User: A phenylalanine on a helix stands out among the aliphatic side chains and lysines of this site, on a capsular polysaccharide biosynthesis glycosyl transferase from Clostridioides difficile. How does this 86-residue minibinder meet it?

Target sequence: MKTVCYLADGSNPHTLKWCSFFKNKGYDIHVISLNGGHMEGIKIYNFGSNVEELKNENISKKTGYLGSIKQIKKLVNEIKPDILHAQYASSYGFIGSLLGYHPYIISVWGTDIYDFPNNGFIQKQIIKHNFRKADYIFSNSRDMAKEANKYTAKHVDVTFFGVDMDRFKPMEVEKEDAFVIGIIKSLEKNME

Starting binder: EDDFLLIFIEPKGDEVEITIFTLDDGVLTEVILYIKKDDDDDDDPTFSVKIKVYVDNELIKEIDFSNISAEDVVELIVFFPEYFLN

Modelled complex:
């Protein structure tokens, strides 16, 4: 059984849709979330809210934080996933970039690549750093892949994920199958 | 549970404050990076970074960098969490 560990917002319906999809394909799915979330049959680990229980006044007054990275690293090493996959090049991509766990995949979503790097020169360099640490980078459109390539010379694979497929005819399921095939190829390549 | 490492990134206008907290065997270390854009070239800016290190709320080290690149700033930002994680 192949194990995938996501760094992703576990409360986001698109995250849960893709987690359910891969679970139904026989993958063992774990989700490390800073924003909570729950789905029956999916292991979702919540690292966001419990930080505020720390008895330190300086910590409890801070905002805009990333979860407990040391505990996240310990958990990833206990799960021993076949792949670590961050959803969002900015926040979750940065967390994953610090863990030293491979193979490491980043999927771009939109605001993380269109907006975040334009907030400042440091944000731009953070994106470049995160992409440098990733073994593979995915995008769900050619336009986002082109935008991501402003910050990396690495190939950005165009795959579809987390889209509402109710609007497509039966042959549009093949697009999801192409995305699944891309993920499977990445897993098989790194299992050597 | 007992040990942790937390990173806070707080944009403050054209400045950024980054705080790293780590607890290791009951010792709390706090590293604060105060990052300011210099008043030079807007197309290829340089930055000034002040780093304060506290151990159990006592300031033990203060380090200053000036006229460094955005890439060098990110190297400073990732140095501390990578050090504490290993």
């Amino acid at each position: 059984m192949k194990t995938v560990c996501y760094l992703a917002d576990g409360s986001n319906p698109h995250t849960l849709k893709w987690c359910s999809f891969f679970k139904n394909k026989g993958y063992d799915i774990h989700v490390i979330s800073l924003n909570g979330g729950h789905m029956e049959g999916i292991k979702i680990y919540n690292f966001g809210s419990n930080v505020e229980e720390l008895k330190n006044e300086n910590i409890s007054k801070k905002t805009g934080y990333l979860g407990s990275i040391k505990q996240i690293k310990k958990l990833v090493n206990e799960i021993k996933p076949d792949i670590l996959h961050a959803q969002y090049a900015s926040s979750y991509g940065f967390i994953g970039s610090l863990l030293g766990y491979h193979p490491y995949i980043i999927s771009v979503w939109g605001t993380d690549i269109y907006d975040f790097p334009n907030n400042g020169f440091i944000q731009k360099q953070i994106i470049k750093h995160n992409f440098r640490k990733a073994d593979y980078i995915f995008s769900n459109s050619r336009d986002m892949a082109k935008e991501a390539n402003k910050y990396t010379a690495k190939h950005v694979d165009v795959t579809f994920f987390g889209v509402d497929m109710d609007r497509f005819k039966p042959m549009e399921v093949e697009k999801e199958d192409a995305f699944v095939i891309g993920i499977i190829k990445s897993l098989e390549k790194n299992m050597e | 549970e007992d040990d942790f490492l937390l990173i806070f990134i707080e944009p403050k206008g054209d400045e950024v404050e980054i705080t790293i907290f780590t607890l290791d065997d009951g010792v709390l270390t706090e590293v604060i990076l105060y990052i300011k854009k210099d008043d030079d070239d807007d197309d290829d800016p340089t930055f000034s970074v002040k780093i304060k290190v506290y151990v159990d709320n006592e300031l033990i080290k203060e380090i200053d960098f000036s006229n460094i690149s955005a890439e060098d700033v990110v190297e400073l930002i990732v140095f501390f969490p990578e050090y504490f994680l290993n």

Model: That residue is the target's Phe121. The binder's helix runs from there past target Leu98, while its N-terminal loop lies along target Leu66 and Ile69. All structures and binding effects here are computed predictions rather than measurements. The starting binder is the parent sequence until a variant improves on it.

User: The first trial is p.Leu85Lys. Binder Leu85, in the helix, rests against target Ile69, Lys70, Lys73 and Leu98. Does the variant hold on as well as before?

Model: No, it is predicted to hold on far less well. No reliable bound arrangement emerges, probably because a positive charge suits neither the hydrophobic patch nor its flanking lysines.

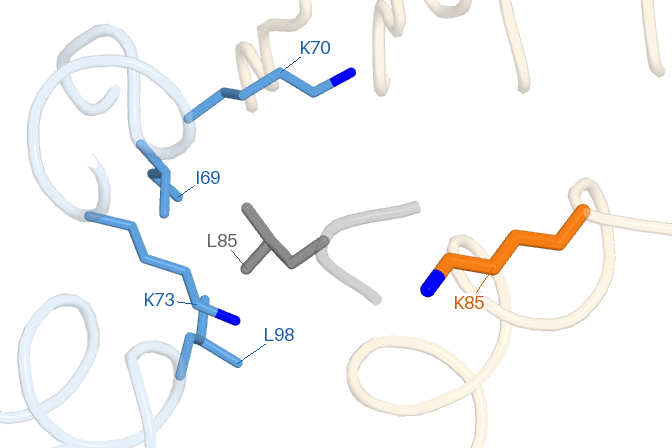
The p.Leu85Lys variant is overlaid on the parent pose, with the old side chain gray, the new one orange, and target Ile69, Lys70, Lys73 and Leu98 blue. Each close-up shows one of several predicted models, with close polar atoms joined by dashes; some don't hold up in repeat predictions, and the text doesn't count them.

User: Binder Leu6 touches target Ile59 and Ser68, binder Leu23 grazes target Lys70, and binder Phe47 meets target Phe121 and Ile122. Summarise the consequence of p.Leu6Ser/p.Leu23Gln/p.Phe47Tyr.

Model: Predicted binding is essentially unaltered, so the parent sequence stays. The binder's Ser6 and Gln23 only brush the surface, and its Tyr47 keeps target Phe121. New contacts elsewhere may offset the lost packing.

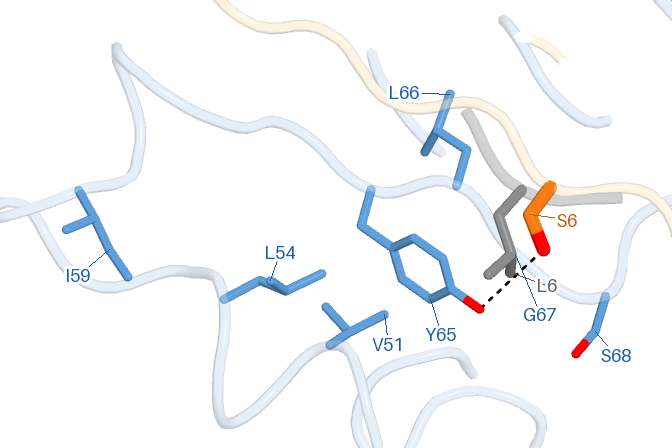
The p.Leu6Ser mutation is shown with target residues including Ile59, Tyr65 and Ser68.

User: Binder Ala70, in the helix, sits against target Phe121 and Gln125. How does p.Ala70Ser look?

Model: Unremarkable, with modelled binding about the same, and it is not kept. Serine hydrogen-bonds to target Gln125 but loses Phe121, plausibly an even trade.

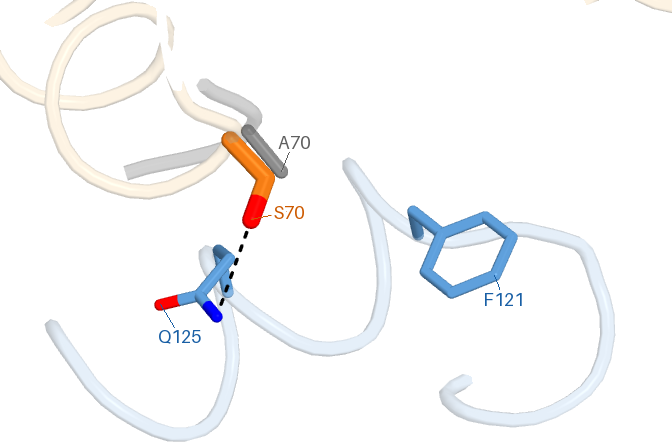
The p.Ala70Ser mutation appears beside target Phe121 and Gln125.

User: Binder Leu28, on a strand, scarcely reaches target Asn56. Does p.Leu28Val hold on as well?

Model: Yes, about as well in the prediction, leaving the parent sequence unchanged. Valine makes no lasting contact, and there was probably little to lose.

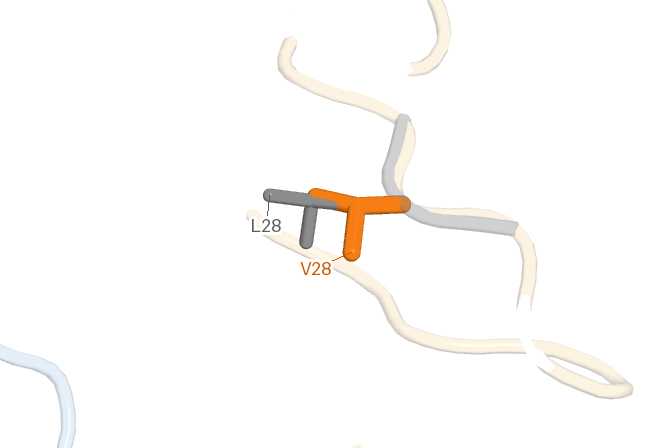
The p.Leu28Val site is overlaid on the variant's pose, with no target residue close enough to draw.

User: On the same strand, binder Ile35 leans on target Ile122. Summarise the effect of p.Ile35Met.

Model: Greatly reduced predicted binding, with no dependable placement on the target. Methionine is also hydrophobic, so the branched, strand-favoring shape of isoleucine may be what matters.

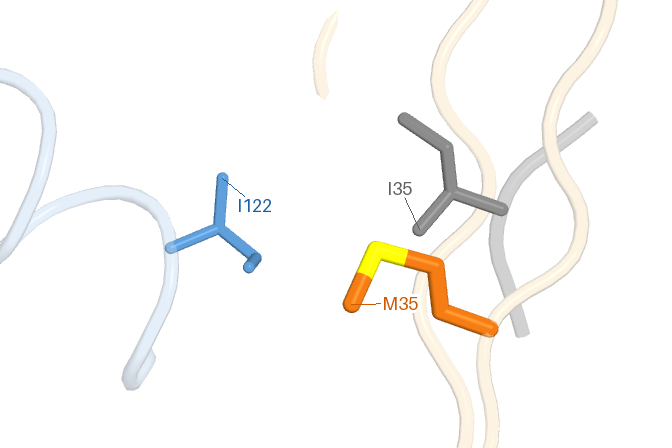
The p.Ile35Met mutation is shown with target Ile122.

User: Binder Ile77, in the helix, lightly touches target Phe94 and Ile122. How does p.Ile77Glu look?

Model: Very poor; computed binding deteriorates sharply, and no convincing complex forms. Even a light contact can lie in hydrophobic surroundings, where stripping water from a carboxylate is likely costly.

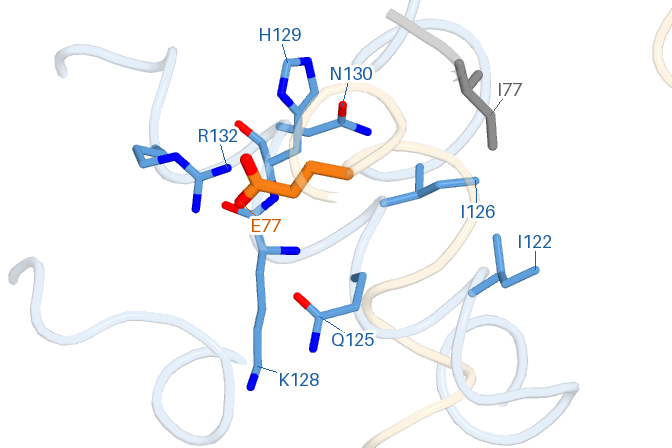
The p.Ile77Glu variant is overlaid on the parent pose near target Ile122, Ile126 and His129.

User: Binder Leu5, in the loop, lies against target Ile69 and Lys70, with a backbone hydrogen bond to the former. Does p.Leu5Arg hold on as well?

Model: No, it is expected to hold on far less well, and its placement is uncertain. Arginine presumably disrupts the nonpolar packing and brings positive charge toward target Lys70.

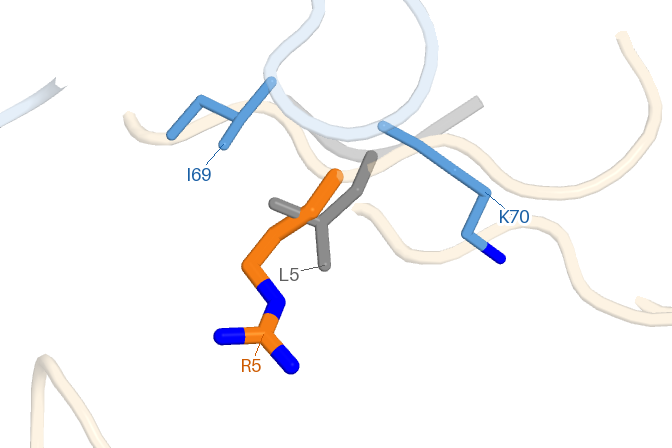
The p.Leu5Arg variant is overlaid on the parent pose beside target Ile69 and Lys70.

User: Binder Thr22, on a strand, hydrogen-bonds to target Lys70. Summarise the consequence of p.Thr22Asp.

Model: Enhanced predicted binding, making this the parent sequence. Aspartate forms a salt bridge with that lysine. The pairing apparently outweighs losing a salt bridge to target Lys133 and hydrogen bonds to target Lys73.

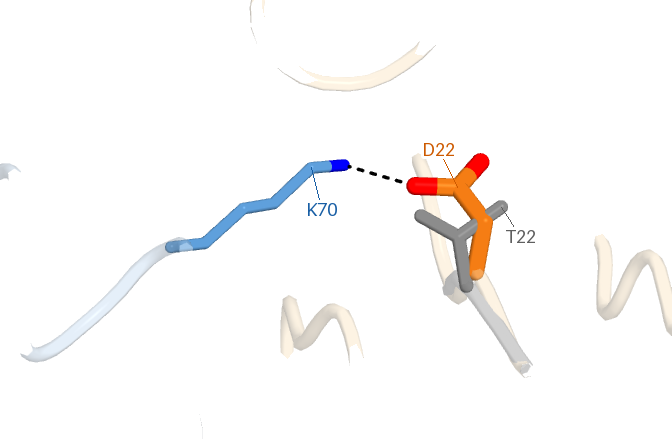
The p.Thr22Asp mutation appears with target Lys70.

User: In the loop, binder Asp3 grazes target Gln71, and binder Phe8 covers target Lys62 through Tyr65. How does p.Asp3Tyr/p.Phe8Trp look?

Model: Poor; modelled binding deteriorates. The tyrosine only skims the surface, while the tryptophan gains target Ile59 and a hydrogen bond to the Thr63 backbone but loses Tyr65. The larger ring may fit less well, though neither mutation is tested alone.

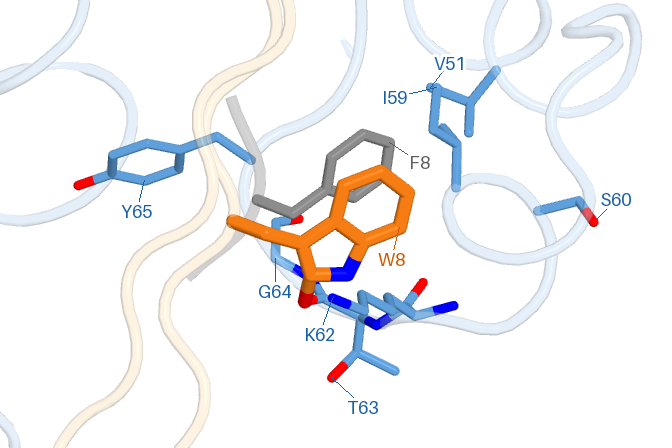
The p.Phe8Trp mutation is shown with target residues including Ile59, Lys62, Thr63 and Tyr65.

User: In the helix, binder Ala70 meets target Phe121 and Gln125, binder Val74 meets target Gln125, Ile126 and His129, and binder Phe79 has no stable target partner. Does p.Ala70Pro/p.Val74Phe/p.Phe79Gly hold on as well?

Model: No, it is predicted to hold on less well. The new phenylalanine keeps valine's partners, but proline makes only faint contact. Proline and glycine could both unsettle the helix, although this trial cannot separate the causes.

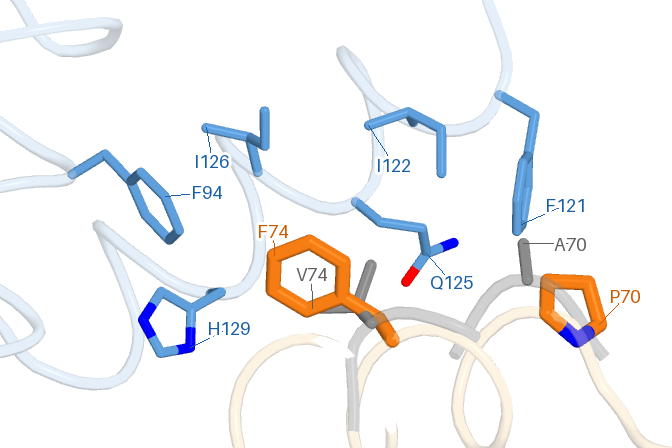
The p.Val74Phe and p.Ala70Pro mutations appear with target Phe121, Gln125, Ile126 and His129.

User: Summarise the effect of p.Val74Met, at that same valine facing target Gln125, Ile126 and His129.

Model: Enhanced computed binding, and this becomes the parent sequence. Methionine keeps those partners and also reaches target Phe94, while other contacts shift. Its long, flexible chain probably fills space that neither valine nor a rigid ring reaches.

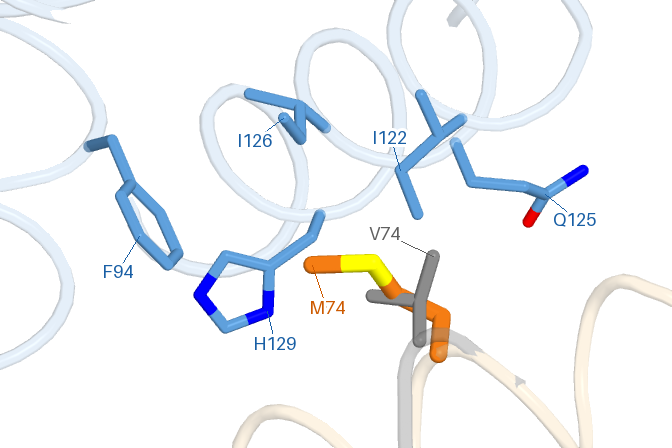
The p.Val74Met mutation is shown among target Phe94, Ile122, Gln125, Ile126 and His129.

User: Binder Leu5 still rests on target Ile69 and Lys70, and binder Ile9 just reaches target Ile126. How does p.Leu5Gln/p.Ile9Met look?

Model: Poor; predicted binding deteriorates. Methionine settles against target Ile126, while glutamine keeps the backbone bond to target Ile69 but loses the packing there. Contacts with target Phe94 also drop away. Taken with the arginine trial, this suggests binder position 5 prefers a nonpolar side chain, though glutamine's effect is not isolated.

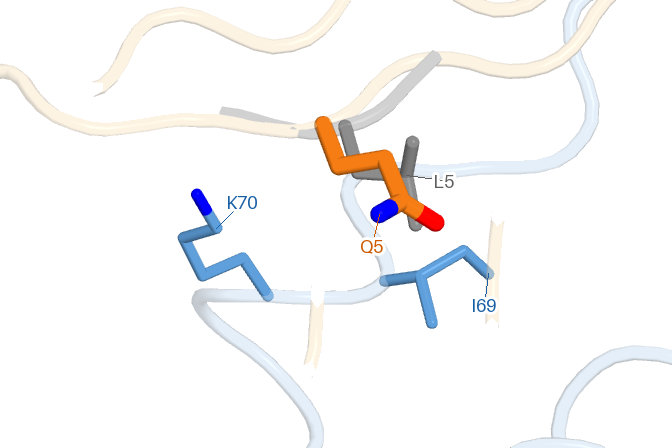
The p.Leu5Gln mutation appears beside target Ile69 and Lys70.

User: Binder Pro11 has no consistent target contact, whereas binder Leu85 occupies the patch around target Ile69 and Leu98. Does p.Pro11Thr/p.Leu85Lys hold on as well?

Model: No, its modelled hold is far weaker. Threonine brushes target Gln123, and the new lysine sits near the like charge of target Lys70. The lysine is the likely cause, given its large predicted penalty alone.

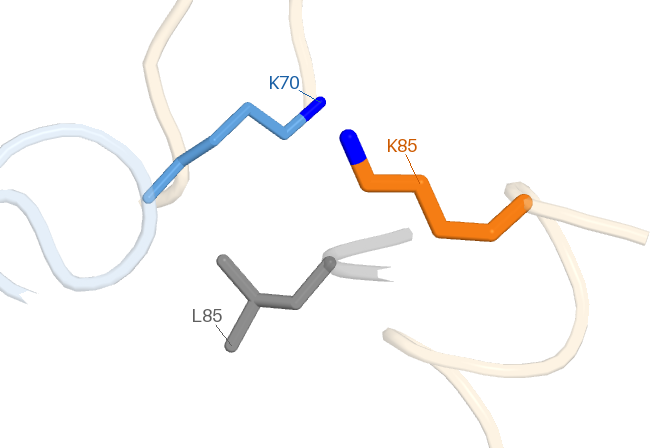
The p.Leu85Lys site is overlaid on the variant's pose beside target Lys70.

User: Binder Ala70 now rests on target Gln125. Summarise the consequence of p.Ala70Pro alone.

Model: Reduced predicted binding. Proline touches the same glutamine, so contacts do not explain the drop. Since serine is tolerated here, proline's constrained backbone may be responsible.

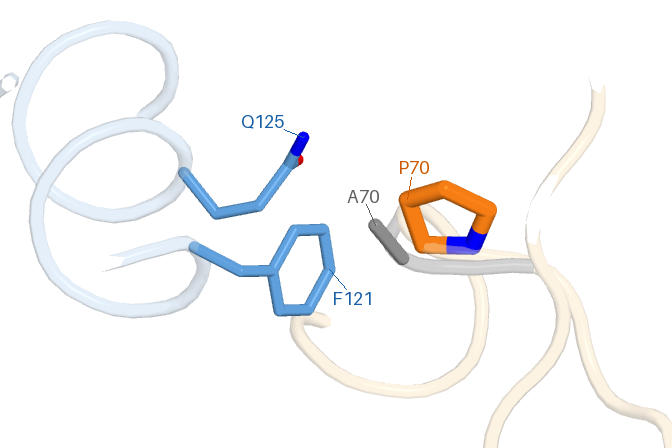
The p.Ala70Pro mutation is shown with target Phe121 and Gln125.

User: Binder Ile7, in the loop, touches target Leu66 and Ile69, and binder Phe47, on a strand, touches target Phe121. How does p.Ile7Leu/p.Phe47Tyr look?

Model: Promising: computed binding improves, and both mutations enter the parent sequence. Leucine trades target Ile69 for Phe94 and makes a backbone hydrogen bond with target Leu66, while tyrosine keeps the existing aromatic contact. Binder Leu28 also gains target Ile59. A better-seated loop is plausible, but neither mutation can take sole credit.

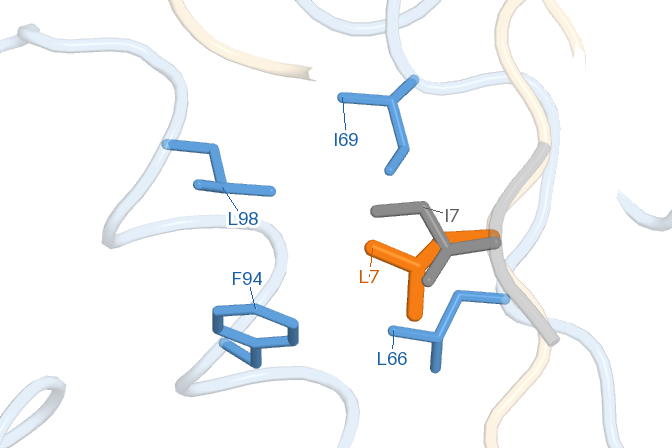
The p.Ile7Leu mutation appears among target Leu66, Ile69, Phe94 and Leu98.

User: Binder Leu7 now meets target Leu66 and Phe94, binder Val16 touches target Ile122, and binder Val73 grazes target Phe121 and Ile122. Does p.Leu7Pro/p.Val16Ile/p.Val73Ile hold on as well?

Model: Yes, and even better in the prediction, so it becomes the parent sequence. The binder adopts a different pose, with proline against target Leu54 and Tyr65. Both isoleucines reach target Phe121, and binder Ile16 retains target Ile122. Proline may redirect the loop while the larger side chains fill gaps, but the gain belongs to the set.

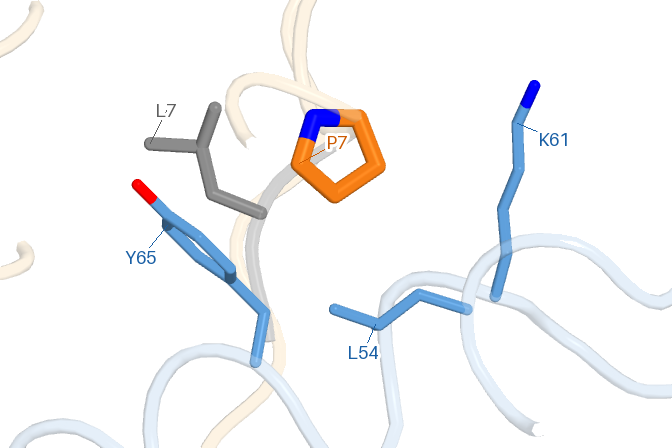
The p.Leu7Pro site is overlaid on the variant's pose with target Leu54, Lys61 and Tyr65.

User: Binder Phe84, in the helix, lies against target Leu66. Summarise the effect of p.Phe84Leu.

Model: Reduced modelled binding, so it is not kept. Leucine still touches target Leu66, but neighboring binder Leu85 loses its backbone hydrogen bond to target Lys73. Despite added packing elsewhere, the smaller side chain may support this end of the helix less well.

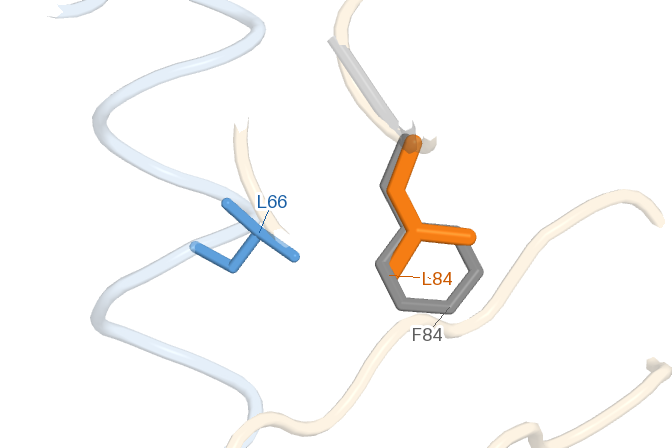
The p.Phe84Leu site is overlaid on the variant's pose beside target Leu66.

User: Which design comes out best overall?

Model: The one carrying p.Ile7Pro/p.Val16Ile/p.Thr22Asp/p.Phe47Tyr/p.Val73Ile/p.Val74Met relative to the start. It is predicted to bind far better than the starting binder, with a confidently modelled interface.

Final binder: EDDFLLPFIEPKGDEIEITIFDLDDGVLTEVILYIKKDDDDDDDPTYSVKIKVYVDNELIKEIDFSNISAEDIMELIVFFPEYFLN

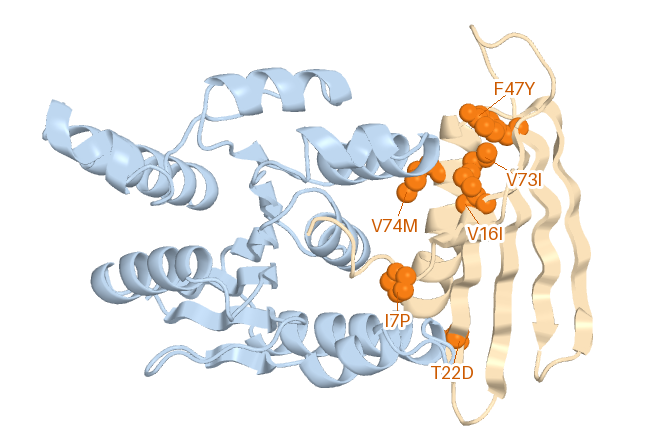
The whole final complex shows the target in pale blue and the binder in pale orange, with side chains that differ from the start as orange spheres.

User: What does this target want from a binder?

Model: The predictions favor hydrophobic packing bordered by acidic partners for the target's lysines. Binder Ile16, Tyr47, Ala70 and Ile73 surround target Phe121, and binder Ile77 meets target Ile122. A flexible Met74 on the binder suits target Gln125, Ile126 and His129. Farther along, the binder's aromatic Phe84 and aliphatic Leu85 together cover target Leu66, Ile69 and Leu98. Binder Asp22 and Glu82 pair with target Lys70 and Lys133, respectively. In the final pose, the binder's nonpolar loop from Leu5 to Phe8 lies across target Tyr65, Tyr92 and Phe94.

The predictions disfavor positive charge at binder positions 5 and 85, glutamate at 77, methionine at 35, proline at 70 and leucine at 84. All but the last come from trials before the pose changes, so they carry over with some doubt, especially at position 5, whose partners are now different.